Working through a minibinder against thymidylate kinase, step by step

The target is thymidylate kinase from Helicobacter.

Target sequence: MRYFVIEGVDTSGKSTHWNLLATRIQNARINPLSQVNTSYISPNDVIFIQEPSNLPLGKRVRDMILHENITNDDMSRFLLFLAQRAELIQYYKSLPNIVISDRSLISGIAYKGIDSIISIKQALDINLIATRNILPEKIVFLKLSYDEIIKRLKKKMELNNTAKDHIELKGAKYLYDIQLQFEQILQEISLYARSKDININILELDASYSKEILHNEIRLFFGVS

Starting binder sequence: MEIELDNDGFDEDDEELNLELVKKIVANLKEIGEEDYDVRISFRNEFGEEVGKPIEIKIPKKK

Predicted complex (target, then binder):
């Protein structure tokens, strides 16, 4: 697998850019299901996946965390996301295809909520065990200024008719702090890659640019047409 | 089968993009064509809330 990922905090536009690539690339294969089998995937297809996955475990993990709020324990939540990632990576690892993911281990570590329990390096080490040493080859990191996060949260709440002004500002600080975690995780991944003589390419983009500018930069960086 | 997709929800054009994505998924499944598919596609924002109504599509087996 040629494993590429699009990452960023909520509101950064990662799912939008994943969708733009998936719809505009002619040989795009949106393969959310293992049961459809891979015999219909040609080597030249670009495969589009997401986390939590649409594999059976990934669907259950999404339901347990997002809808059922089944646990208040941050370590348990981190491990649940890791379990579905392990299955997802194992499923695609043997394909020769480019695989483009919306979210990855980087989101899993950034949102872990267990900084007082384990370090970023320890979280990376656990992830490497679970994925059998598979890391993204190319990483797009969509960044926002603090002010732009505030603007996007306000706009989104107005469009969804759910204005919560003081919660918006607290949410913006939370997302900005998560973005700082993304930067530290990318540094840790870069240190690991260098120590193992592994090529991992990172493209940081200002997510305040237009969708078309960003789309073209991502398309060129991934080498997809 | 059930397919859940993420929607960032920061742009009013997202509805058109979501429809194009659904068309792509349907085209992928039609190309396989080995069985009848009863597909439910839904979109969720970053708060875990469902965006719009789920789309239900029946895709008949290829002859």
């Amino acid at each position: 697998m040629r494993y590429f990922v699009i990452e960023g905090v909520d509101t950064s536009g990662k799912s939008t850019h994943w969708n733009l690539l998936a719809t505009r690339i002619q040989n795009a294969r949106i393969n959310p299901l293992s049961q459809v089998n891979t015999s219909y995937i040609s080597p030249n297809d670009v495969i589009f996946i997401q986390e939590p996955s649409n594999l059976p475990l990934g669907k259950r993990v999404r339901d347990m965390i997002l809808h059922e709020n089944i646990t208040n324990d941050d370590m348990s939540r981190f491990l649940l996301f890791l379990a579905q990632r392990a299955e997802l990576i194992q499923y695609y690892k043997s394909l020769p295809n480019i695989v483009i993911s919306d979210r990855s281990l980087i989101s899993g570590i950034a949102y872990k909520g267990i900084d007082s329990i384990i370090s970023i390096k320890q979280a990376l080490d656990i992830n490497l065990i679970a994925t059998r040493n598979i890391l993204p080859e190319k990483i797009v990191f969509l960044k926002l200024s603090y002010d732009e996060i505030i603007k996007r949260l306000k706009k989104k709440m107005e469009l969804n008719n759910t204005a919560k002004d003081h919660i918006e500002l607290k949410g913006a600080k939370y997302l900005y702090d998560i973005q700082l975690q993304f930067e530290q995780i990318l540094q840790e991944i870069s240190l690991y890659a260098r120590s193992k003589d592994i090529n991992i390419n990172i493209l940081e983009l200002d997510a305040s640019y237009s969708k078309e500018i960003l789309h073209n930069e991502i398309r060129l960086f991934f080498g997809v047409s | 089968m059930e397919i859940e997709l993420d929607n960032d929800g920061f742009d009013e054009d997202d509805e058109e993009l979501n429809l194009e994505l659904v068309k792509k998924i349907v085209a992928n499944l039609k190309e396989i064509g080995e069985e009848d598919y009863d597909v439910r596609i839904s979109f969720r924002n970053e708060f875990g809330e469902e965006v719009g109504k789920p789309i239900e599509i029946k895709i008949p087996k290829k002859k």

Every structure and every outcome below is computed: a structure prediction model's interface score, not a laboratory assay, decides whether a step counts as up or down.

1. In which direction does G9P/L17A/F47K push binding, compared with the starting design? Result: Downward, by a large predicted margin, so the starting design stays the best design so far. Leu17, in the binder's first helix, packs on the target's Thr16, Asn19 and Leu20. Gly9, in the loop before that helix, only brushes the target's Lys156, and Phe47, in a later loop, has no steady contact. The model no longer places the variant with confidence, so its new contacts can't be read. A likely factor is that Ala17 is too small to fill leucine's place, but the three mutations are not separated.

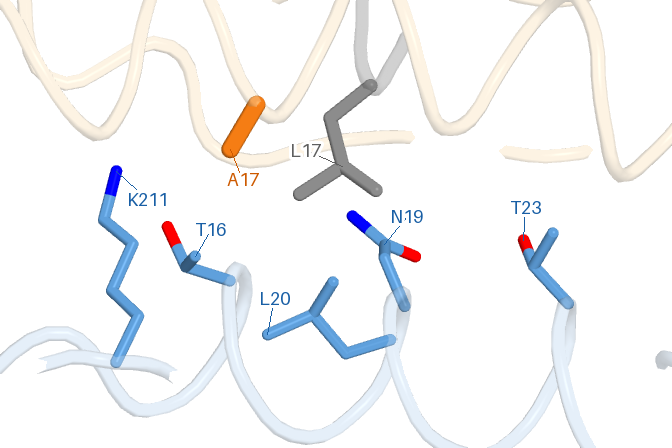
Close-up of L17A with the target's Thr16, Asn19, Leu20, Thr23 and Lys211; the old side chain is gray, the new one orange and the target's residues blue. Throughout, dashed lines are the polar contacts of just the one model drawn; the discussion ignores those that don't recur across predictions.

2. Assess whether L21N/I32V/N45F damages binding to the target. Result: It does; predicted binding suffers heavily, and the starting design is kept. Leu21, in the first helix, packs on the target's Trp18, Asn19, Thr23 and Ile30. Ile32, near the end of that helix, packs on the target's Val36 and Tyr40, while Asn45, in the second strand, has no steady contact. The variant's placement is too uncertain to show what replaces these contacts. Asn21 probably costs the most, since a polar side chain suits a greasy pocket poorly, though no variant tests it alone.

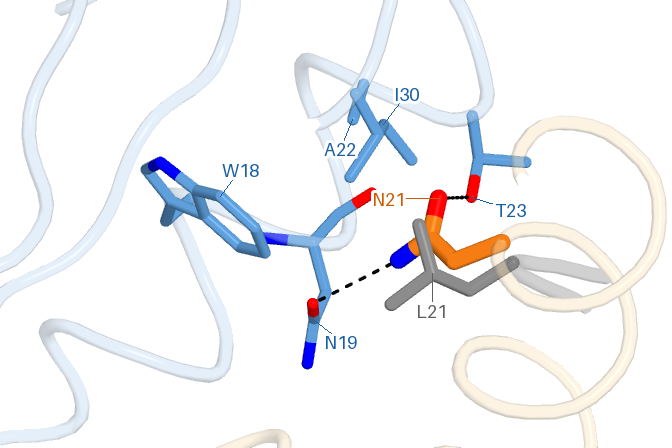
Close-up of L21N with the target's Trp18, Asn19, Ala22, Thr23 and Ile30.

3. What happens to binding in the E20R/K24D/E46Q variant? Result: It likely goes down, and far down; the starting design remains the best. Lys24, in the first helix, uses its side chain to hydrogen-bond the backbone of the target's Ile25 and Gln26, and it packs on Ala28 and Ile30. Glu20, one turn earlier, packs on the target's Thr23. Glu46, in a loop, forms a salt bridge with the target's Lys156. The model gives no trustworthy pose for the variant. One plausible reason is that Gln46 has no charge to pair with Lys156, but the shares of the three can't be told apart.

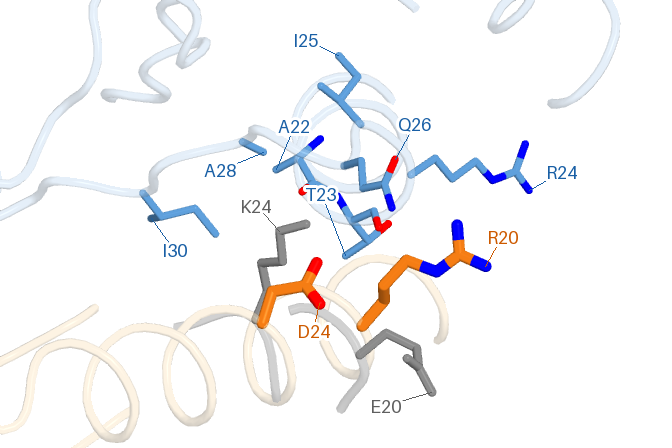
Close-up of K24D and E20R, laid onto the earlier design's pose, with the target's Ala22, Thr23, Arg24, Ile25, Gln26, Ala28 and Ile30.

4. In which direction does N7D/D14E/R44Y push binding? Result: Upward, by a plain predicted margin, so all three mutations are carried forward. In the second strand, Arg44 both hydrogen-bonds and packs on the target's His67; Tyr44 keeps only the packing. At the start of the first helix, Asp14 hardly meets the target's Thr16, whereas Glu14 hydrogen-bonds to it, perhaps because its side chain is longer. Asp7, in the loop, makes no steady contact. Nearby, the binder's Asp8 loses a salt bridge with the target's Lys14, so the gain comes despite a loss, and the credit can't be assigned to one mutation.

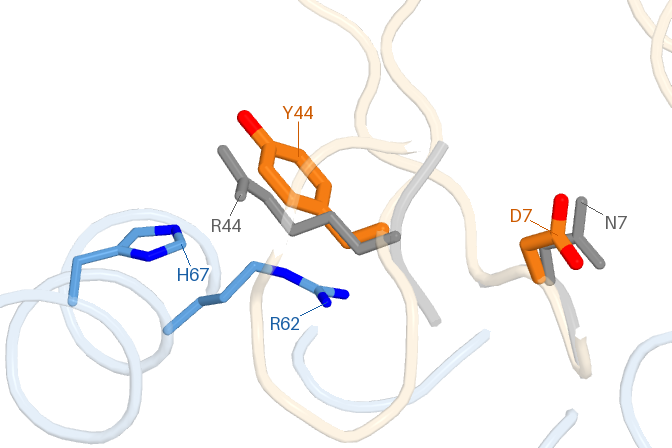
Close-up of R44Y and N7D with the target's Arg62 and His67.

5. Assess whether E20K/L29Q/I32K damages binding to the target. Result: It does; predicted binding falls a long way, and the step 4 design stays the best design so far. All three sit in the first helix. Lys20 still packs on the target's Thr23, as Glu20 does. Leu29 packs on the target's Gln35, but Gln29 holds nothing steadily. Ile32 packs on Tyr40, while Lys32 shifts to Asn37 and Ser39. Leu17 also loses its backbone hydrogen bond to the target's Asn19. Swapping two greasy side chains for polar ones may weaken this end of the helix, yet the contacts alone don't account for so large a drop.

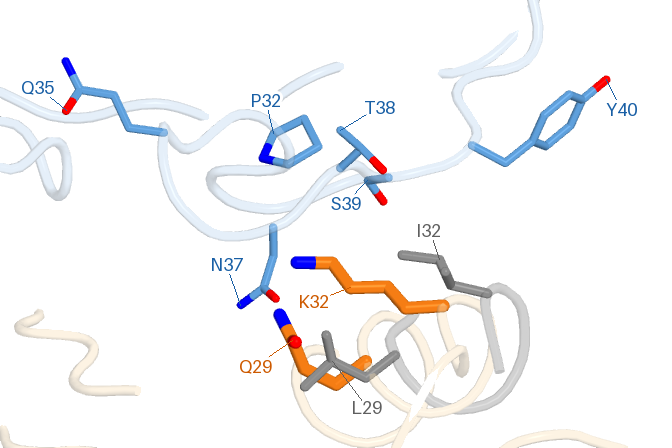
Close-up of I32K and L29Q with the target's Pro32, Gln35, Asn37, Thr38, Ser39 and Tyr40.

6. What happens to binding in the E14N/I32E/E35D variant? Result: It likely goes down, by a large margin, and none of the three is kept. Before the step, Glu14 hydrogen-bonds to the target's Thr16, Ile32 packs on Tyr40, and Glu35, in the loop after the helix, packs on Val36. Afterwards the model is unsure where the binder sits, so the fate of each contact is unknown. Glu32 puts a charge where a greasy side chain met an aromatic ring, which may contribute.

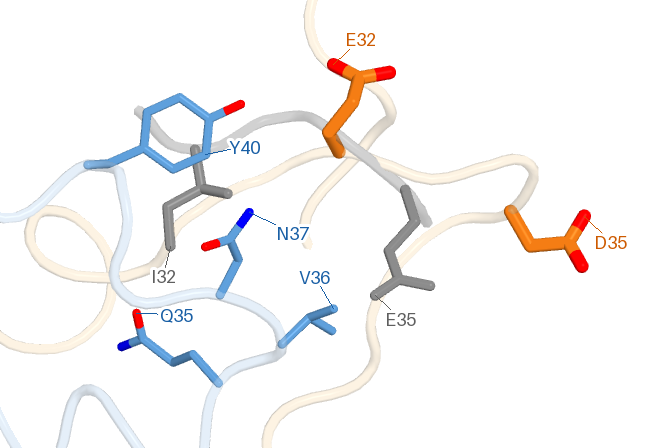
Close-up of I32E and E35D, laid onto the earlier design's pose, with the target's Gln35, Val36, Asn37 and Tyr40.

7. In which direction does E12D/L17V/N28W push binding? Result: Downward, again by a large predicted margin; the step 4 design stands. Asn28, in the first helix, hydrogen-bonds through its side chain to the backbone of the target's Ala28 and Ile30 and packs on Arg29. Leu17 packs on Leu20, and its backbone bonds to Asn19. Glu12, in the loop, lightly touches Lys155. No reliable pose shows the replacements. Trp28 is much bulkier than asparagine and can't offer the same amide group, a possible reason that remains untested on its own.

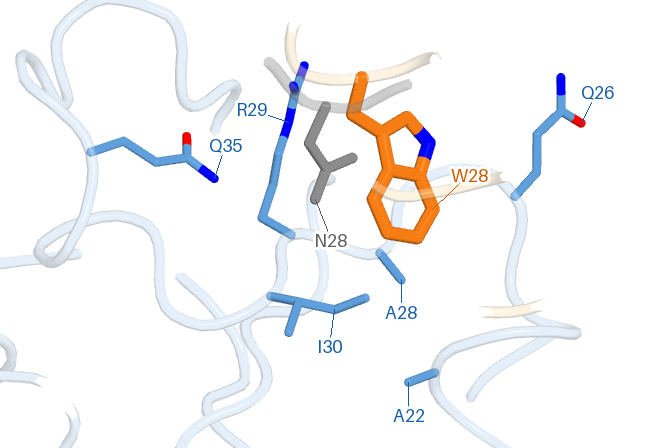
Close-up of N28W, laid onto the earlier design's pose, with the target's Ala22, Gln26, Ala28, Arg29, Ile30 and Gln35.

8. Assess whether L17K/E34Y/Y44W damages binding to the target. Result: It does; the predicted loss is large, and the best design so far is unchanged. Leu17 packs on the target's Leu20, Glu34, in the loop after the helix, packs on Tyr40, and Tyr44 packs on His67. The variant's pose is not dependable enough to compare. Lys17 would bring a charge to a greasy contact, which probably hurts; whether Trp44 or Tyr34 would be tolerated alone stays open.

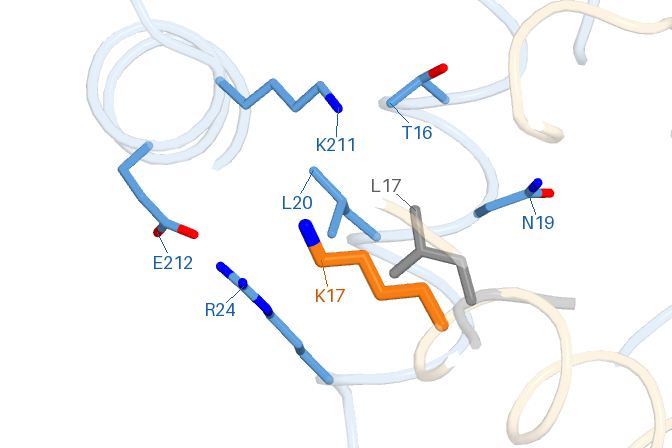
Close-up of L17K with the target's Thr16, Asn19, Leu20, Arg24, Lys211 and Glu212.

9. What happens to binding in the D8Q/F10D/E35H variant? Result: It likely drops sharply, so the step 4 design is retained. Asp8, in the loop, hydrogen-bonds through its side chain to the backbone of the target's Lys14, Ser15 and Thr16. Gln8 keeps only a hydrogen bond and packing with Ser15. Phe10, in the same loop, packs on Gly13 and Arg152, while Asp10 merely grazes its surroundings. His35 loses Glu35's packing on Val36, and the binder's Leu5 comes off the target's Trp18. The small, charged Asp8 seems to fit this loop better than the longer, neutral glutamine, though Phe10 is lost at the same time.

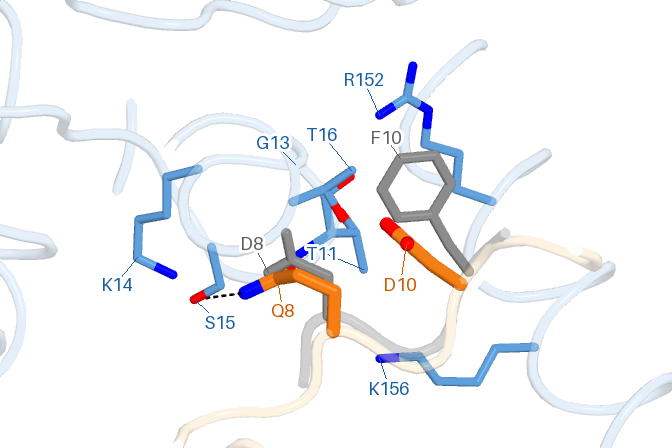
Close-up of D8Q and F10D with the target's Thr11, Gly13, Lys14, Ser15, Thr16, Arg152 and Lys156.

10. In which direction does D8S/K24H/I25L push binding? Result: Downward, far down by prediction, and the mutations are dropped. Ser8 gives up Asp8's side-chain bonds to the target's backbone, keeping a bond from its own backbone to Thr16 and adding one to Asn19. His24 trades Lys24's contacts with the target's Ile25, Gln26, Ala28 and Ile30 for contacts with Thr23 alone. Leu25, also in the first helix, only grazes Ile30, on which Ile25 packs. Serine lacks aspartate's charge, a likely handicap beside the target's Lys14, but three contact sites change together.

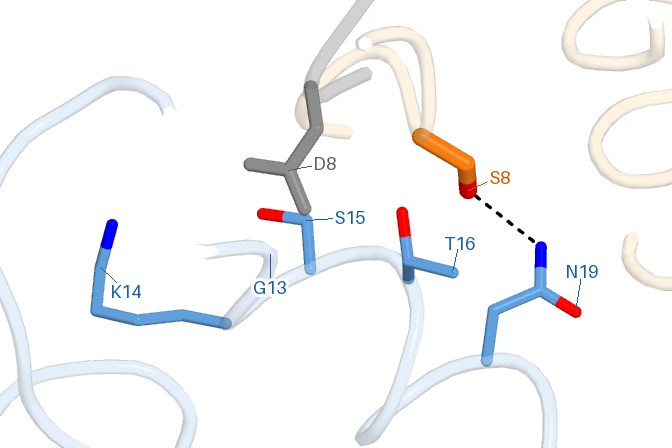
Close-up of D8S with the target's Gly13, Lys14, Ser15, Thr16 and Asn19.

11. Assess whether L5I/L21Y/N28E damages binding to the target. Result: It does; the predicted fall is large, and the step 4 design remains the best. Leu5, in the first strand, packs on the target's Trp18; Ile5 loses that and just grazes Asn19. Tyr21 still packs on Trp18, Thr23 and Ile30 but not on Asn19. Glu28 keeps the packing on Arg29 and the side-chain bond to Ile30's backbone, loses the one to Ala28 and gains one to Tyr40. Since isoleucine is as greasy as leucine, side-chain shape probably matters at position 5.

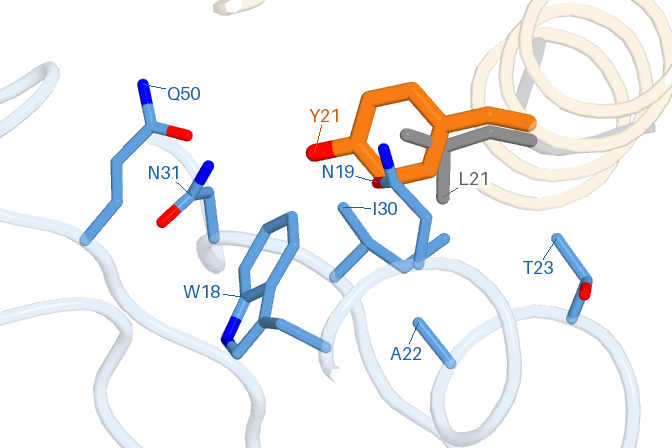
Close-up of L21Y with the target's Trp18, Asn19, Ala22, Thr23, Ile30, Asn31 and Gln50.

12. What happens to binding in the E4A/G9L/E12L variant? Result: It likely goes down, plainly but less steeply than in the large drops above; nothing is carried forward. Glu4, in the first strand, forms a salt bridge with the target's Arg62. Ala4 keeps the backbone hydrogen bonds to Gln50 and Asn54 and some packing on Arg62, but not the charge pair. Leu9 changes little, and Leu12 gains packing on Leu159. Elsewhere, the binder's Leu5 loses Trp18. The missing negative charge at position 4 is a reasonable suspect, not a proven one.

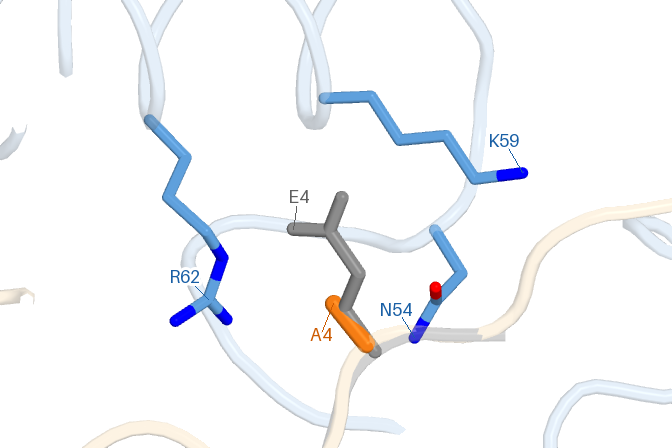
Close-up of E4A with the target's Asn54, Lys59 and Arg62.

13. In which direction does D6N/N28D/E34P push binding? Result: Downward, by a plain predicted margin, so the step 4 design is still the one to beat. Asp6, in the first strand, forms a salt bridge with the target's Arg62 despite sitting near the like-charged Asp102. Asn6 replaces this with hydrogen bonds to Arg62, Asp102 and the backbone of Glu51. Asp28 gains a salt bridge with Arg29 but gives up the bonds to the backbone of Ala28 and Ile30. Pro34 loses Glu34's packing on Tyr40. New contacts don't make up for the old ones here, perhaps because Asp28 lacks the amide of asparagine.

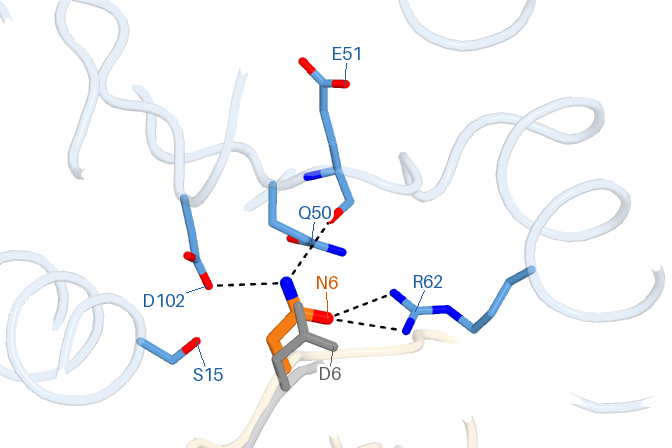
Close-up of D6N with the target's Ser15, Gln50, Glu51, Arg62 and Asp102.

14. Assess whether L5F/F10Y/N28Q damages binding to the target. Result: It doesn't; predicted binding plainly improves, and all three mutations join the best design so far. Phe5 keeps Leu5's packing on the target's Trp18 and adds Ile30 and Gln50. Tyr10 keeps Phe10's packing on Gly13 and Arg152 and adds Lys211. Gln28 still packs on Arg29 and bonds to the backbone of Ile30, though no longer to that of Ala28. Asp8 loses two backbone partners, Ser15 and Thr16. The larger aromatic surface at position 5 may help, but the gain belongs to the set.

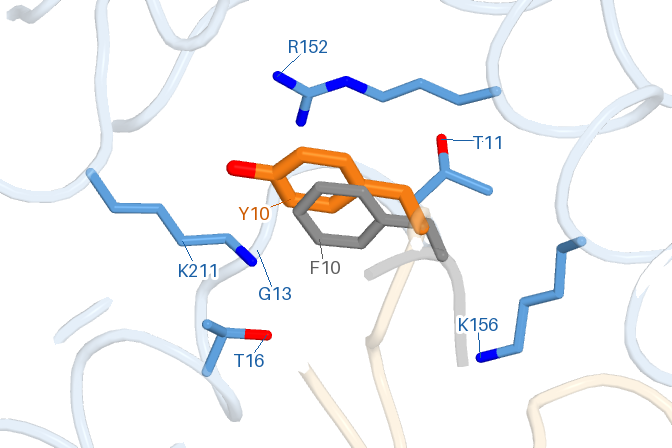
Close-up of F10Y with the target's Thr11, Gly13, Thr16, Arg152, Lys156 and Lys211.

15. What happens to binding in the E12N/L21Y/E34M variant? Result: It likely goes down, by a large margin, and the step 14 design is kept. In that design Glu12 forms a salt bridge with the target's Lys155, Leu21 packs on Trp18, Asn19, Thr23 and Ile30, and Glu34 lightly touches Val36 and Ser39. The model can't settle on a pose for the variant, so the new contacts are unknown. Asn12 has no charge to offer Lys155, which may be part of the loss.

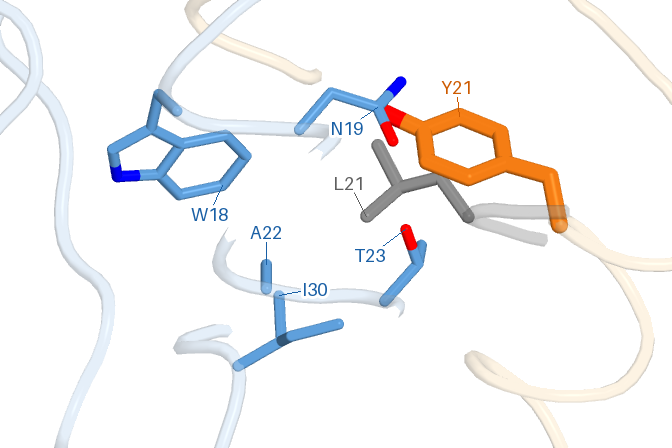
Close-up of L21Y, laid onto the earlier design's pose, with the target's Trp18, Asn19, Ala22, Thr23 and Ile30.

16. In which direction does Y10E/L21V/E31Q push binding? Result: Downward, with a large predicted loss; the step 14 design holds. Glu10 gains a salt bridge with the target's Arg152 but drops Tyr10's packing on Gly13 and Lys211, and it lies near the like-charged Glu148. Val21 keeps only Asn19 of Leu21's four partners. Gln31, late in the first helix, loses Glu31's salt bridge with Arg29. Valine's smaller side chain probably leaves the pocket underfilled, alongside the other two losses.

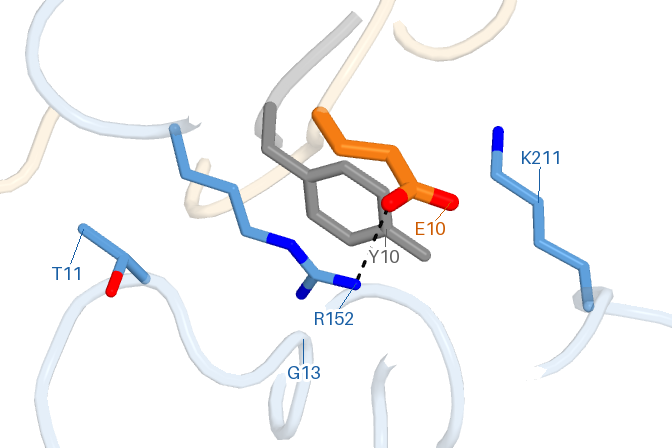
Close-up of Y10E with the target's Thr11, Gly13, Arg152 and Lys211.

17. Assess whether G9F/L21F/Y44K damages binding to the target. Result: It does; predicted binding suffers badly, and the mutations are discarded. Gly9's backbone hydrogen-bonds to the target's Lys156; Phe9 loses this and packs on Leu159 instead. Phe21 keeps Trp18, Asn19 and Ile30, swapping Thr23 for Ala22. Lys44 hardly reaches His67, on which Tyr44 packs. The binder's Asp7 also loses its salt bridge and backbone bond with Lys156. Lysine lacks the aromatic ring that tyrosine offers His67, a likely but unisolated cost.

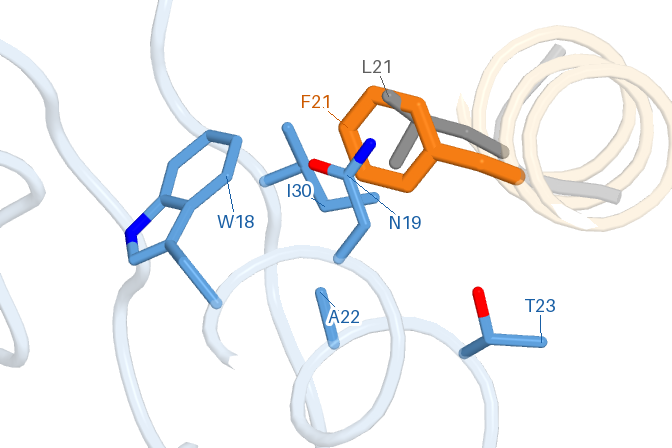
Close-up of L21F with the target's Trp18, Asn19, Ala22, Thr23 and Ile30.

The best design overall is therefore the one from step 14, which joins N7D/D14E/R44Y to L5F/F10Y/N28Q. It is predicted to be far better than the starting design.

Final binder sequence: MEIEFDDDGYDEDEEELNLELVKKIVAQLKEIGEEDYDVRISFYNEFGEEVGKPIEIKIPKKK

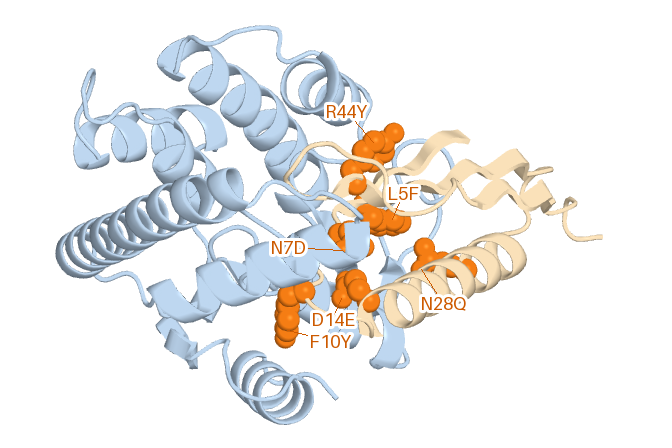
The whole final complex, with the target in pale blue, the binder in pale orange and the side chains that differ from the start as orange spheres.

What does this target want from a binder? The predictions favor a greasy ridge flanked by acids. On the first helix, Leu21 faces the target's Trp18, Asn19, Thr23 and Ile30, and every set that replaces it, whether with Asn, Tyr, Val or Phe, does far worse. Leu17 looks similarly demanding: Ala, Val and Lys all appear in failing sets. Position 5 favors a large, greasy side chain, with Phe in an improving set and Ile in a failing one.

The target's lysines and arginines favor acids opposite them. Asp8 belongs in the loop near Lys14, where neither Gln nor Ser serves as well; Glu4 and Asp6 suit Arg62, and Glu12 suits Lys155. Position 10 favors an aromatic ring, Phe or Tyr, over an acid, even with Arg152 close by. Position 44 favors Tyr against His67, while Lys and Trp both appear in failing sets. Position 28 favors an amide, Asn or Gln, over Asp, Glu or Trp, and Lys24 is best left to hold the target's backbone.

What to avoid, then, is polar or undersized side chains in the greasy pocket, lost charge pairs at the acidic positions, and side chains added at Gly9, which appears only in failing sets. Because mutations were always tested in threes, each of these lessons is a leaning, not a proof.